The target is a bacterial DUF2849 domain-containing protein.

Target sequence: MKPTAQQILTANHLLSGDVVFRAADGEWVADVDRAEVLSGKDTIDAALQKGMADIDRCLVVAVEAIDVKVEDGHVVPLRLRERIRANGPTIKADHRADLRPF

Starting minibinder: SMTIKELIEEAKKFLKELSPKMIVIRNDFKYLISYLEYYEENGIDYKELLAYYNELVDEAEEEEEKLKNQ

Every complex described here is a computed model, and every binding outcome is a prediction rather than a measurement.

## Variant 1: F14E

F14, in the binder's first helix, had no consistent contact with the target. With glutamate there, the design ranked about the same, so the starting sequence remained the incumbent. E14 made no lasting contact either, which probably explains the indifference.

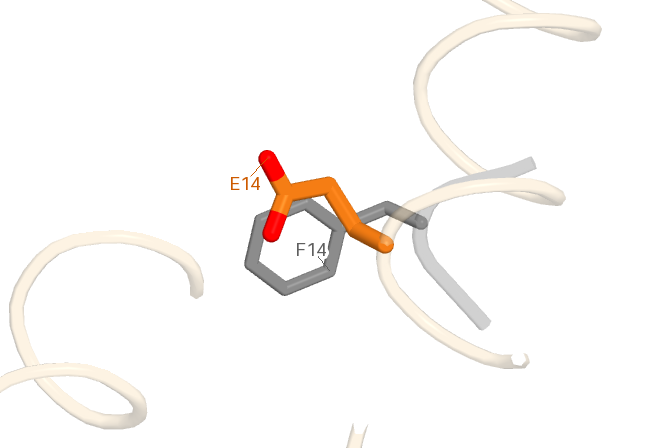
F14E, with the old side chain gray and the new one orange; target residues, blue in close-ups, are too distant to appear here. Only one of the repeated predictions is pictured each time, with dashes for its possible hydrogen bonds; a bond that most other predictions lack is treated as absent in the text.

## Variant 2: V24M

In helix 2, V24 rested against target N12. Replacing it with methionine was predicted to weaken binding, and the edit was dropped. The variant could not be placed reliably on the target, perhaps because the longer side chain lacked room.

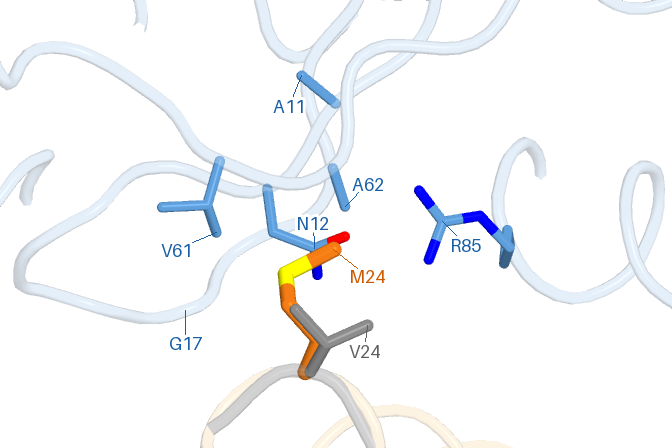
V24M, overlaid on the incumbent's pose, near target N12, V61 and A62.

## Variant 3: I25K

I25K put a positive charge at a helix 2 position with no stable target contact. It ranked higher and became the incumbent. Oddly, K25 sat near target R81, a like charge. Binder N27 gained contact with target G17, while binder S34 and E48 lost theirs. These contacts don't readily explain the gain.

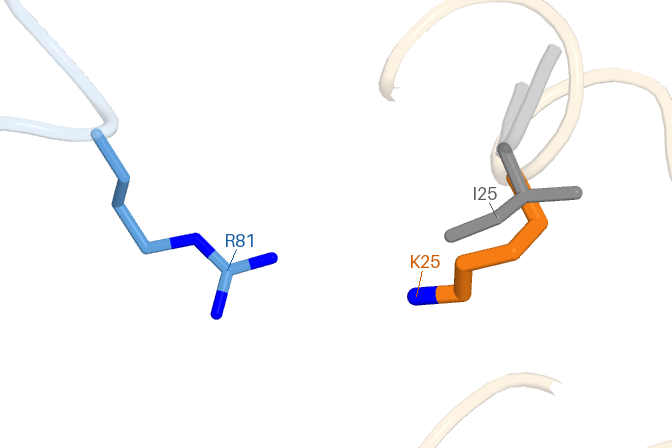
I25K beside target R81.

## Variant 4: Y35A

Y35, in helix 2, lay against target I84, N87, I91 and P101 and hydrogen-bonded to N87. Trimming it to alanine was disfavored by the calculation, so tyrosine stayed. A35 reached only I84 and I91, and binder D28 lost its salt bridge to target R81. New contacts from binder I44 and E48 apparently did not compensate in this background.

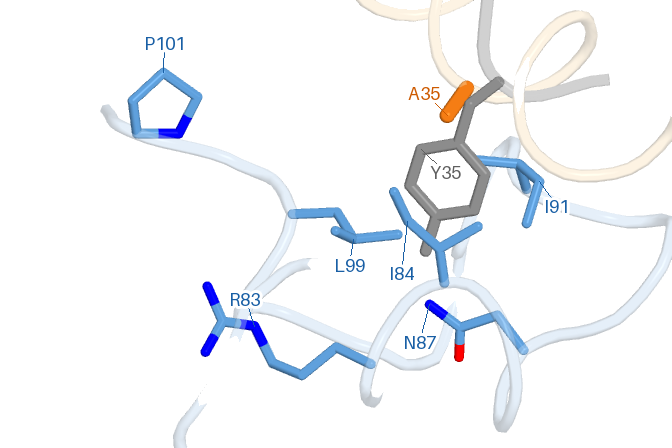
Y35A among target I84, N87, I91 and P101.

## Variant 5: E59Q

E59Q neutralized a helix 3 glutamate that formed a salt bridge with target R81. The ranking barely moved, and the incumbent stood. Q59 had no regular partner on the target, suggesting that the bridge contributed little, as is common for charge pairs exposed to water.

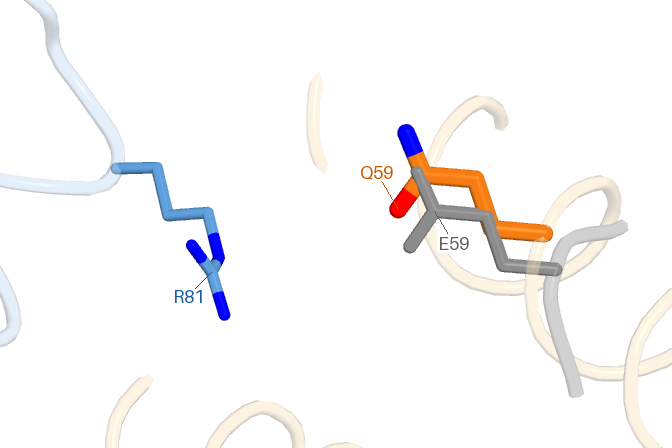
E59Q beside target R81.

## Variant 6: Y39I

Y39, in helix 2, leaned on target P101. The isoleucine variant ranked far worse and was discarded. No dependable binding arrangement emerged. Aromatic rings stack well against proline, and a shorter, branched side chain may be unable to supply that flat surface.

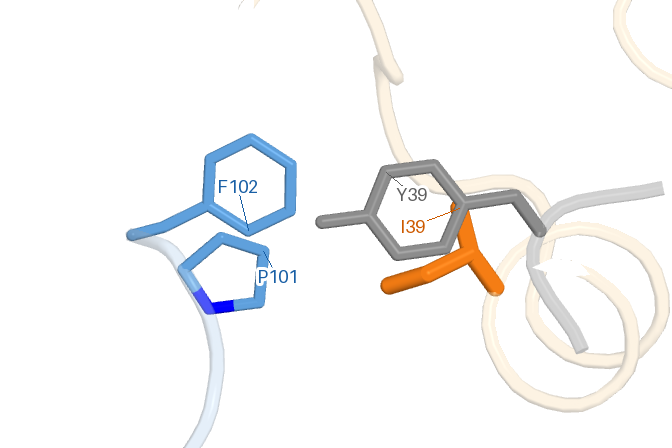
Y39I with target P101 and F102.

## Variant 7: N27D

N27, in helix 2, touched target G17 and hydrogen-bonded to its backbone. N27D was expected to hurt badly and was not kept. The binder's placement became uncertain. Aspartate resembles asparagine in shape, but its charged side chain cannot donate a hydrogen bond and would probably be repelled by a backbone carbonyl.

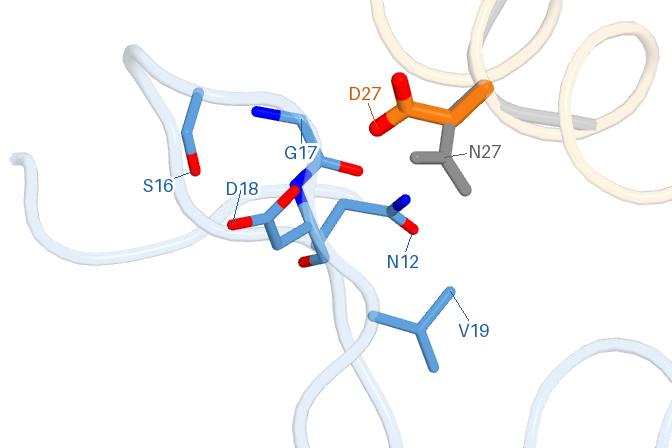
N27D, overlaid on the incumbent's pose, near target G17, D18 and V19.

## Variant 8: Y31M, L32P, Y38N, L56T

Three edits fell in helix 2. Y31 hydrogen-bonded to the backbone of target V19 and nestled among V19, I84, R85, G88 and P89. Binder L32 had no steady partner, and Y38 met target I91. In helix 3, L56 grazed target R81.

The combination ranked far lower and was set aside, with no well-defined complex. Losing the tyrosines or putting proline in a helix could each be responsible.

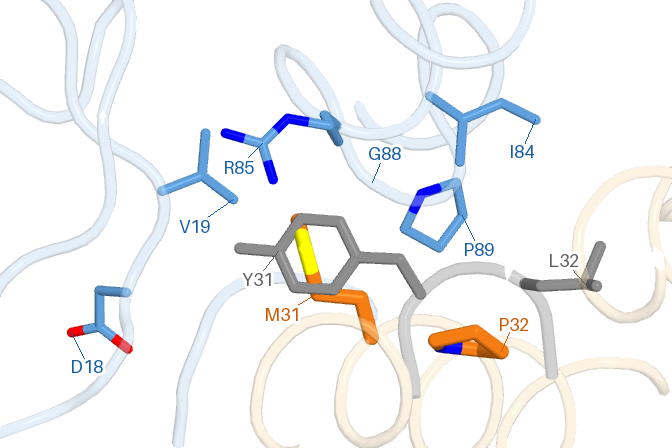
Y31M and L32P with target V19, I84, R85 and P89.

## Variant 9: Y31I, Y35F, I44Y, Y52D

This variant removed the hydroxyls through which binder Y31 and Y35 bonded to target V19 and N87. It also changed loop residue I44, which touched target F102, and helix 3's Y52, which lay against target R81 and I84.

The calculation strongly disfavored it, leaving the incumbent in place. Its binding geometry was unresolved. Lost aromatic packing and a new charge beside hydrophobic I84 are plausible causes, though neither was isolated.

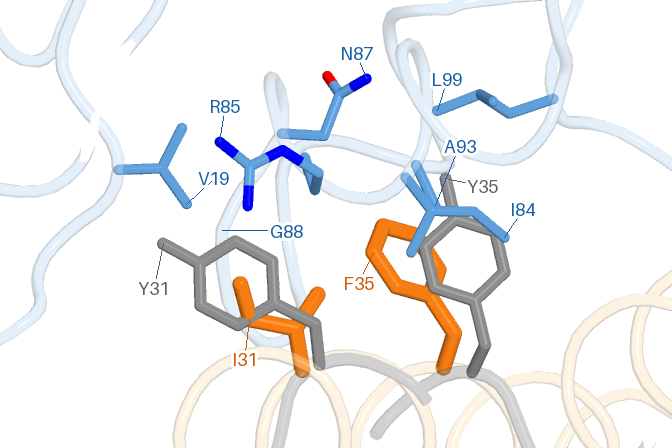
Y35F and Y31I with target V19, I84, R85 and N87.

## Variant 10: V24Q, N27Y, E48F, E59D

In helix 2, V24 contacted target N12 and A62, and N27 bonded to target G17. In helix 3, E48 brushed target L80 and P101, and E59 paired with target R81.

Editing all four was predicted to weaken binding sharply, and none was retained. The model gave no trustworthy contacts. Crowding at binder positions 24 and 27 is one possible explanation.

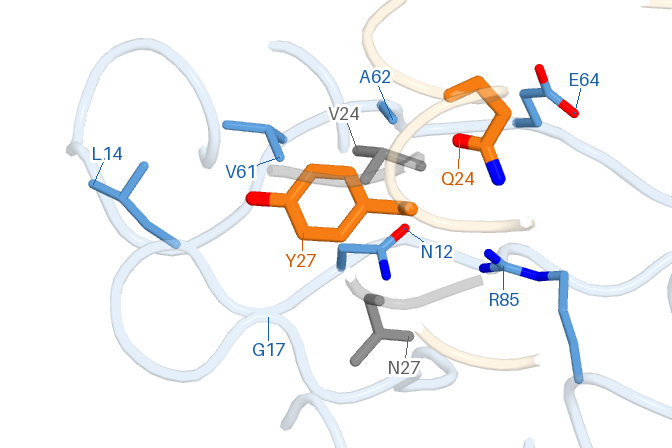
N27Y and V24Q with target N12, G17 and A62.

## Variant 11: Y38K, Y39S, I44K, L56V

Binder Y38, Y39 and I44, in helix 2 and the following loop, covered target I91, P101 and F102 respectively, while helix 3's L56 skimmed target R81. The variant ranked much worse and was rejected. It had no convincing docked position, possibly because three polar replacements suited that greasy patch poorly.

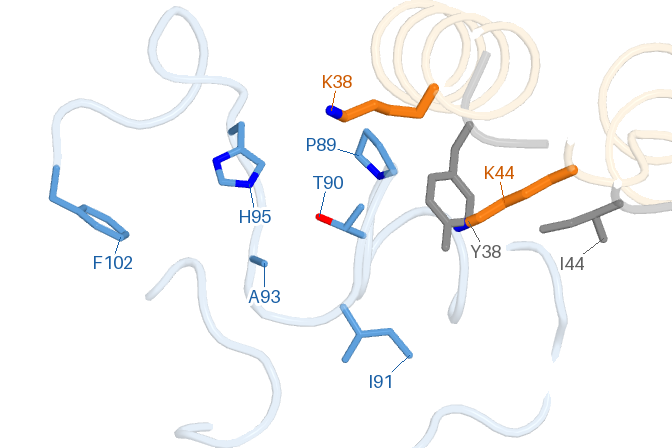
Y38K and I44K with target I91, A93 and F102.

## Variant 12: L49P

L49, in helix 3, only just reached target I84. Proline here was heavily disfavored, and leucine stayed. The modeled complex became unreliable. With so little contact to lose, the likely problem was the helix itself, since proline lacks the backbone NH that helical hydrogen bonding needs.

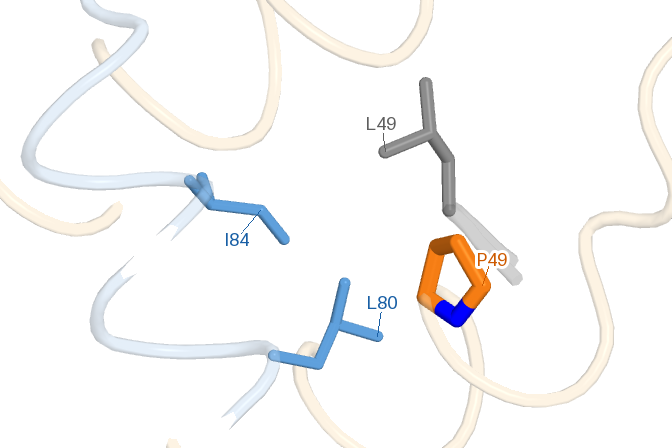
L49P near target L80 and I84.

## Variant 13: N27T

N27T placed threonine where the helix 2 asparagine touched target G17 and bonded to its backbone. The edit was predicted to strengthen binding and joined I25K in the incumbent. T27 kept the hydrogen bond, though not the packing. Unlike aspartate, threonine is a neutral donor, which may explain why it fit; its advantage over asparagine is not evident from the contacts.

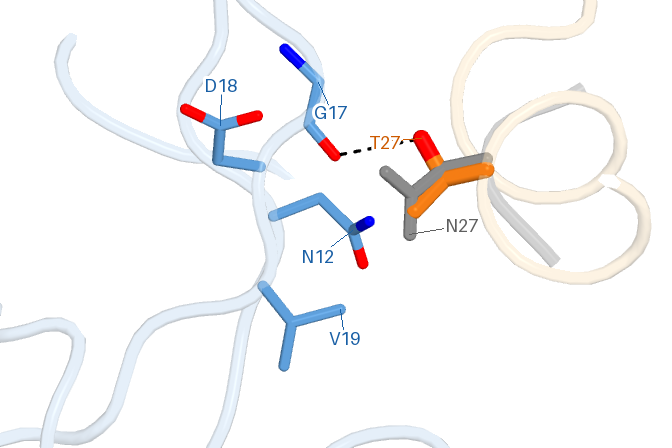
N27T with target N12, G17, D18 and V19.

## Variant 14: V24I

V24I added one carbon to the helix 2 valine resting on target N12. It ranked far lower and was not carried forward. I24 touched both N12 and V61 of the target, and binder E55 gained a salt bridge to target R81, so extra contacts were no guarantee of improvement. As with methionine, the site may not welcome anything larger than valine.

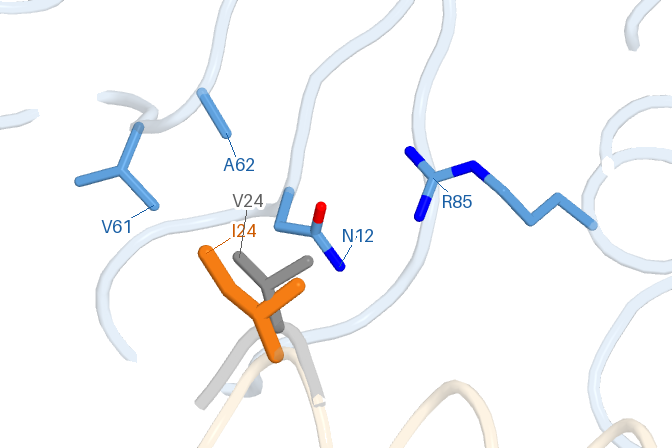
V24I with target N12, V61, A62 and R85.

## Variant 15: Y31V, Y35I, L56V, E59F

In helix 2, Y31 and Y35 packed around target I84 and bonded to the backbones of target V19 and, by now, L99. In helix 3, L56 lightly touched target R81, and E59 formed a salt bridge with it.

Together the edits were expected to hurt greatly, and the incumbent held. No clear binding mode remained. Losing Y31 is a reasonable suspect, but it was never edited alone.

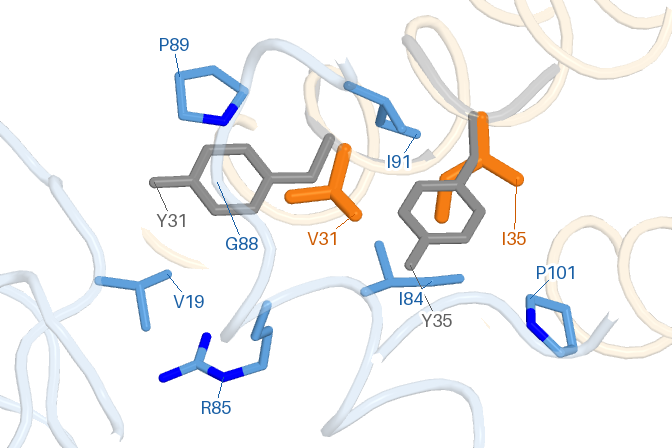
Y35I and Y31V, overlaid on the incumbent's pose, near target V19, I84 and I91.

## Variant 16: L49I

L49, in helix 3, made glancing contact with target L80 and I84. Its isomer isoleucine ranked worse and was passed over. I49 grazed only L80, which binder E48 now also packed against. Isoleucine favors helices less than leucine does, so this may be a milder version of the proline problem.

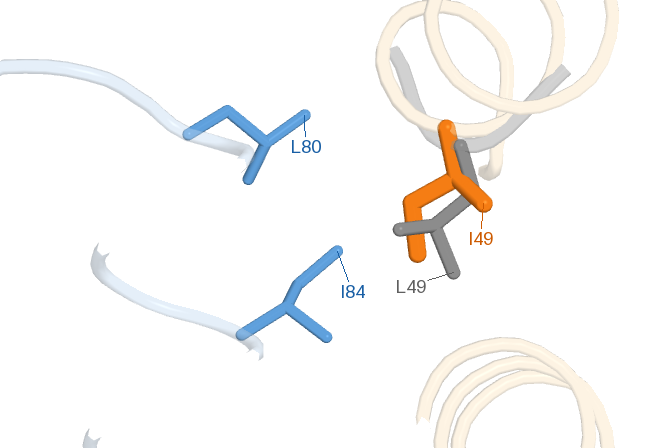
L49I near target L80 and I84, with the old binder overlaid on the new pose.

## Variant 17: F14E, E17K, Y35A, L36A

F14 and E17 in helix 1 and L36 in helix 2 had no persistent target contacts. Binder Y35 touched target I84, N87, I91 and P101 and bonded to the backbone of L99.

The calculation favored this combination, and it became the incumbent. Of the new residues, only A35 met the target, at I84, while binder E55 gained a salt bridge to target R81. In earlier backgrounds, F14E alone had been neutral and Y35A alone disfavored. Alanine's helix preference or a charge pair between binder E14 and K17 might have helped, but no single edit can take the credit.

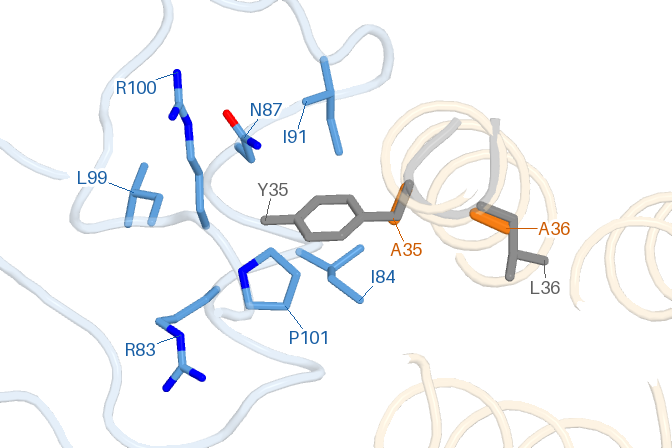
Y35A and L36A with target I84, N87, I91 and P101.

## The final design

The best design carried F14E, E17K, I25K, N27T, Y35A and L36A, and ranked far better than the start.

Final sequence: SMTIKELIEEAKKELKKLSPKMIVKRTDFKYLISAAEYYEENGIDYKELLAYYNELVDEAEEEEEKLKNQ

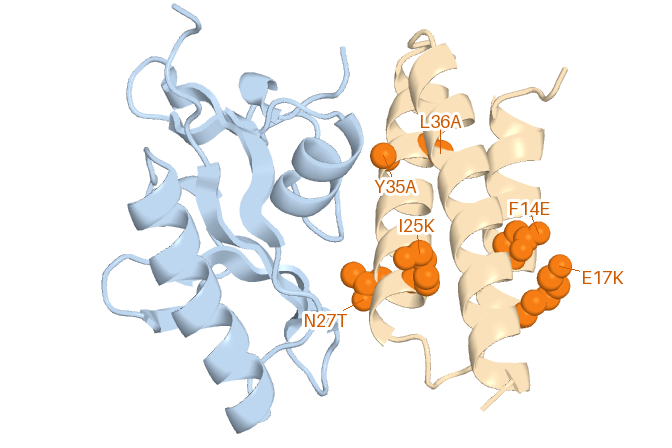
The final complex, with the target pale blue, the binder pale orange and side chains that differ from the start as orange spheres.

## What this target wants

The predictions favor an interface built on the aromatic residues of helix 2. In the final model, Y31 bonded to the backbone of target V19 and packed against V19, I84, R85, G88 and P89. Binder Y38 covered target I91, A93, R100 and F102, and Y39 met target P101. Of these three tyrosines, only Y39 was tested alone. Binder I44 and Y52 added hydrophobic contact with target F102 and I84 respectively.

Near target N12 and G17, the calculations prefer small side chains: valine at binder position 24 and a neutral hydrogen-bond donor, best of all threonine, at 27. Acidic residues faced the target's arginines, D28 pairing with R85 and E55 and E59 with R81, although E59's charge appeared dispensable. Alanine at binder position 35 was favored only alongside other edits.

The predictions argue against extra bulk at 24, negative charge at 27, stripping the rings from 31, 38 and 39, and replacing L49 with residues less suited to a helix.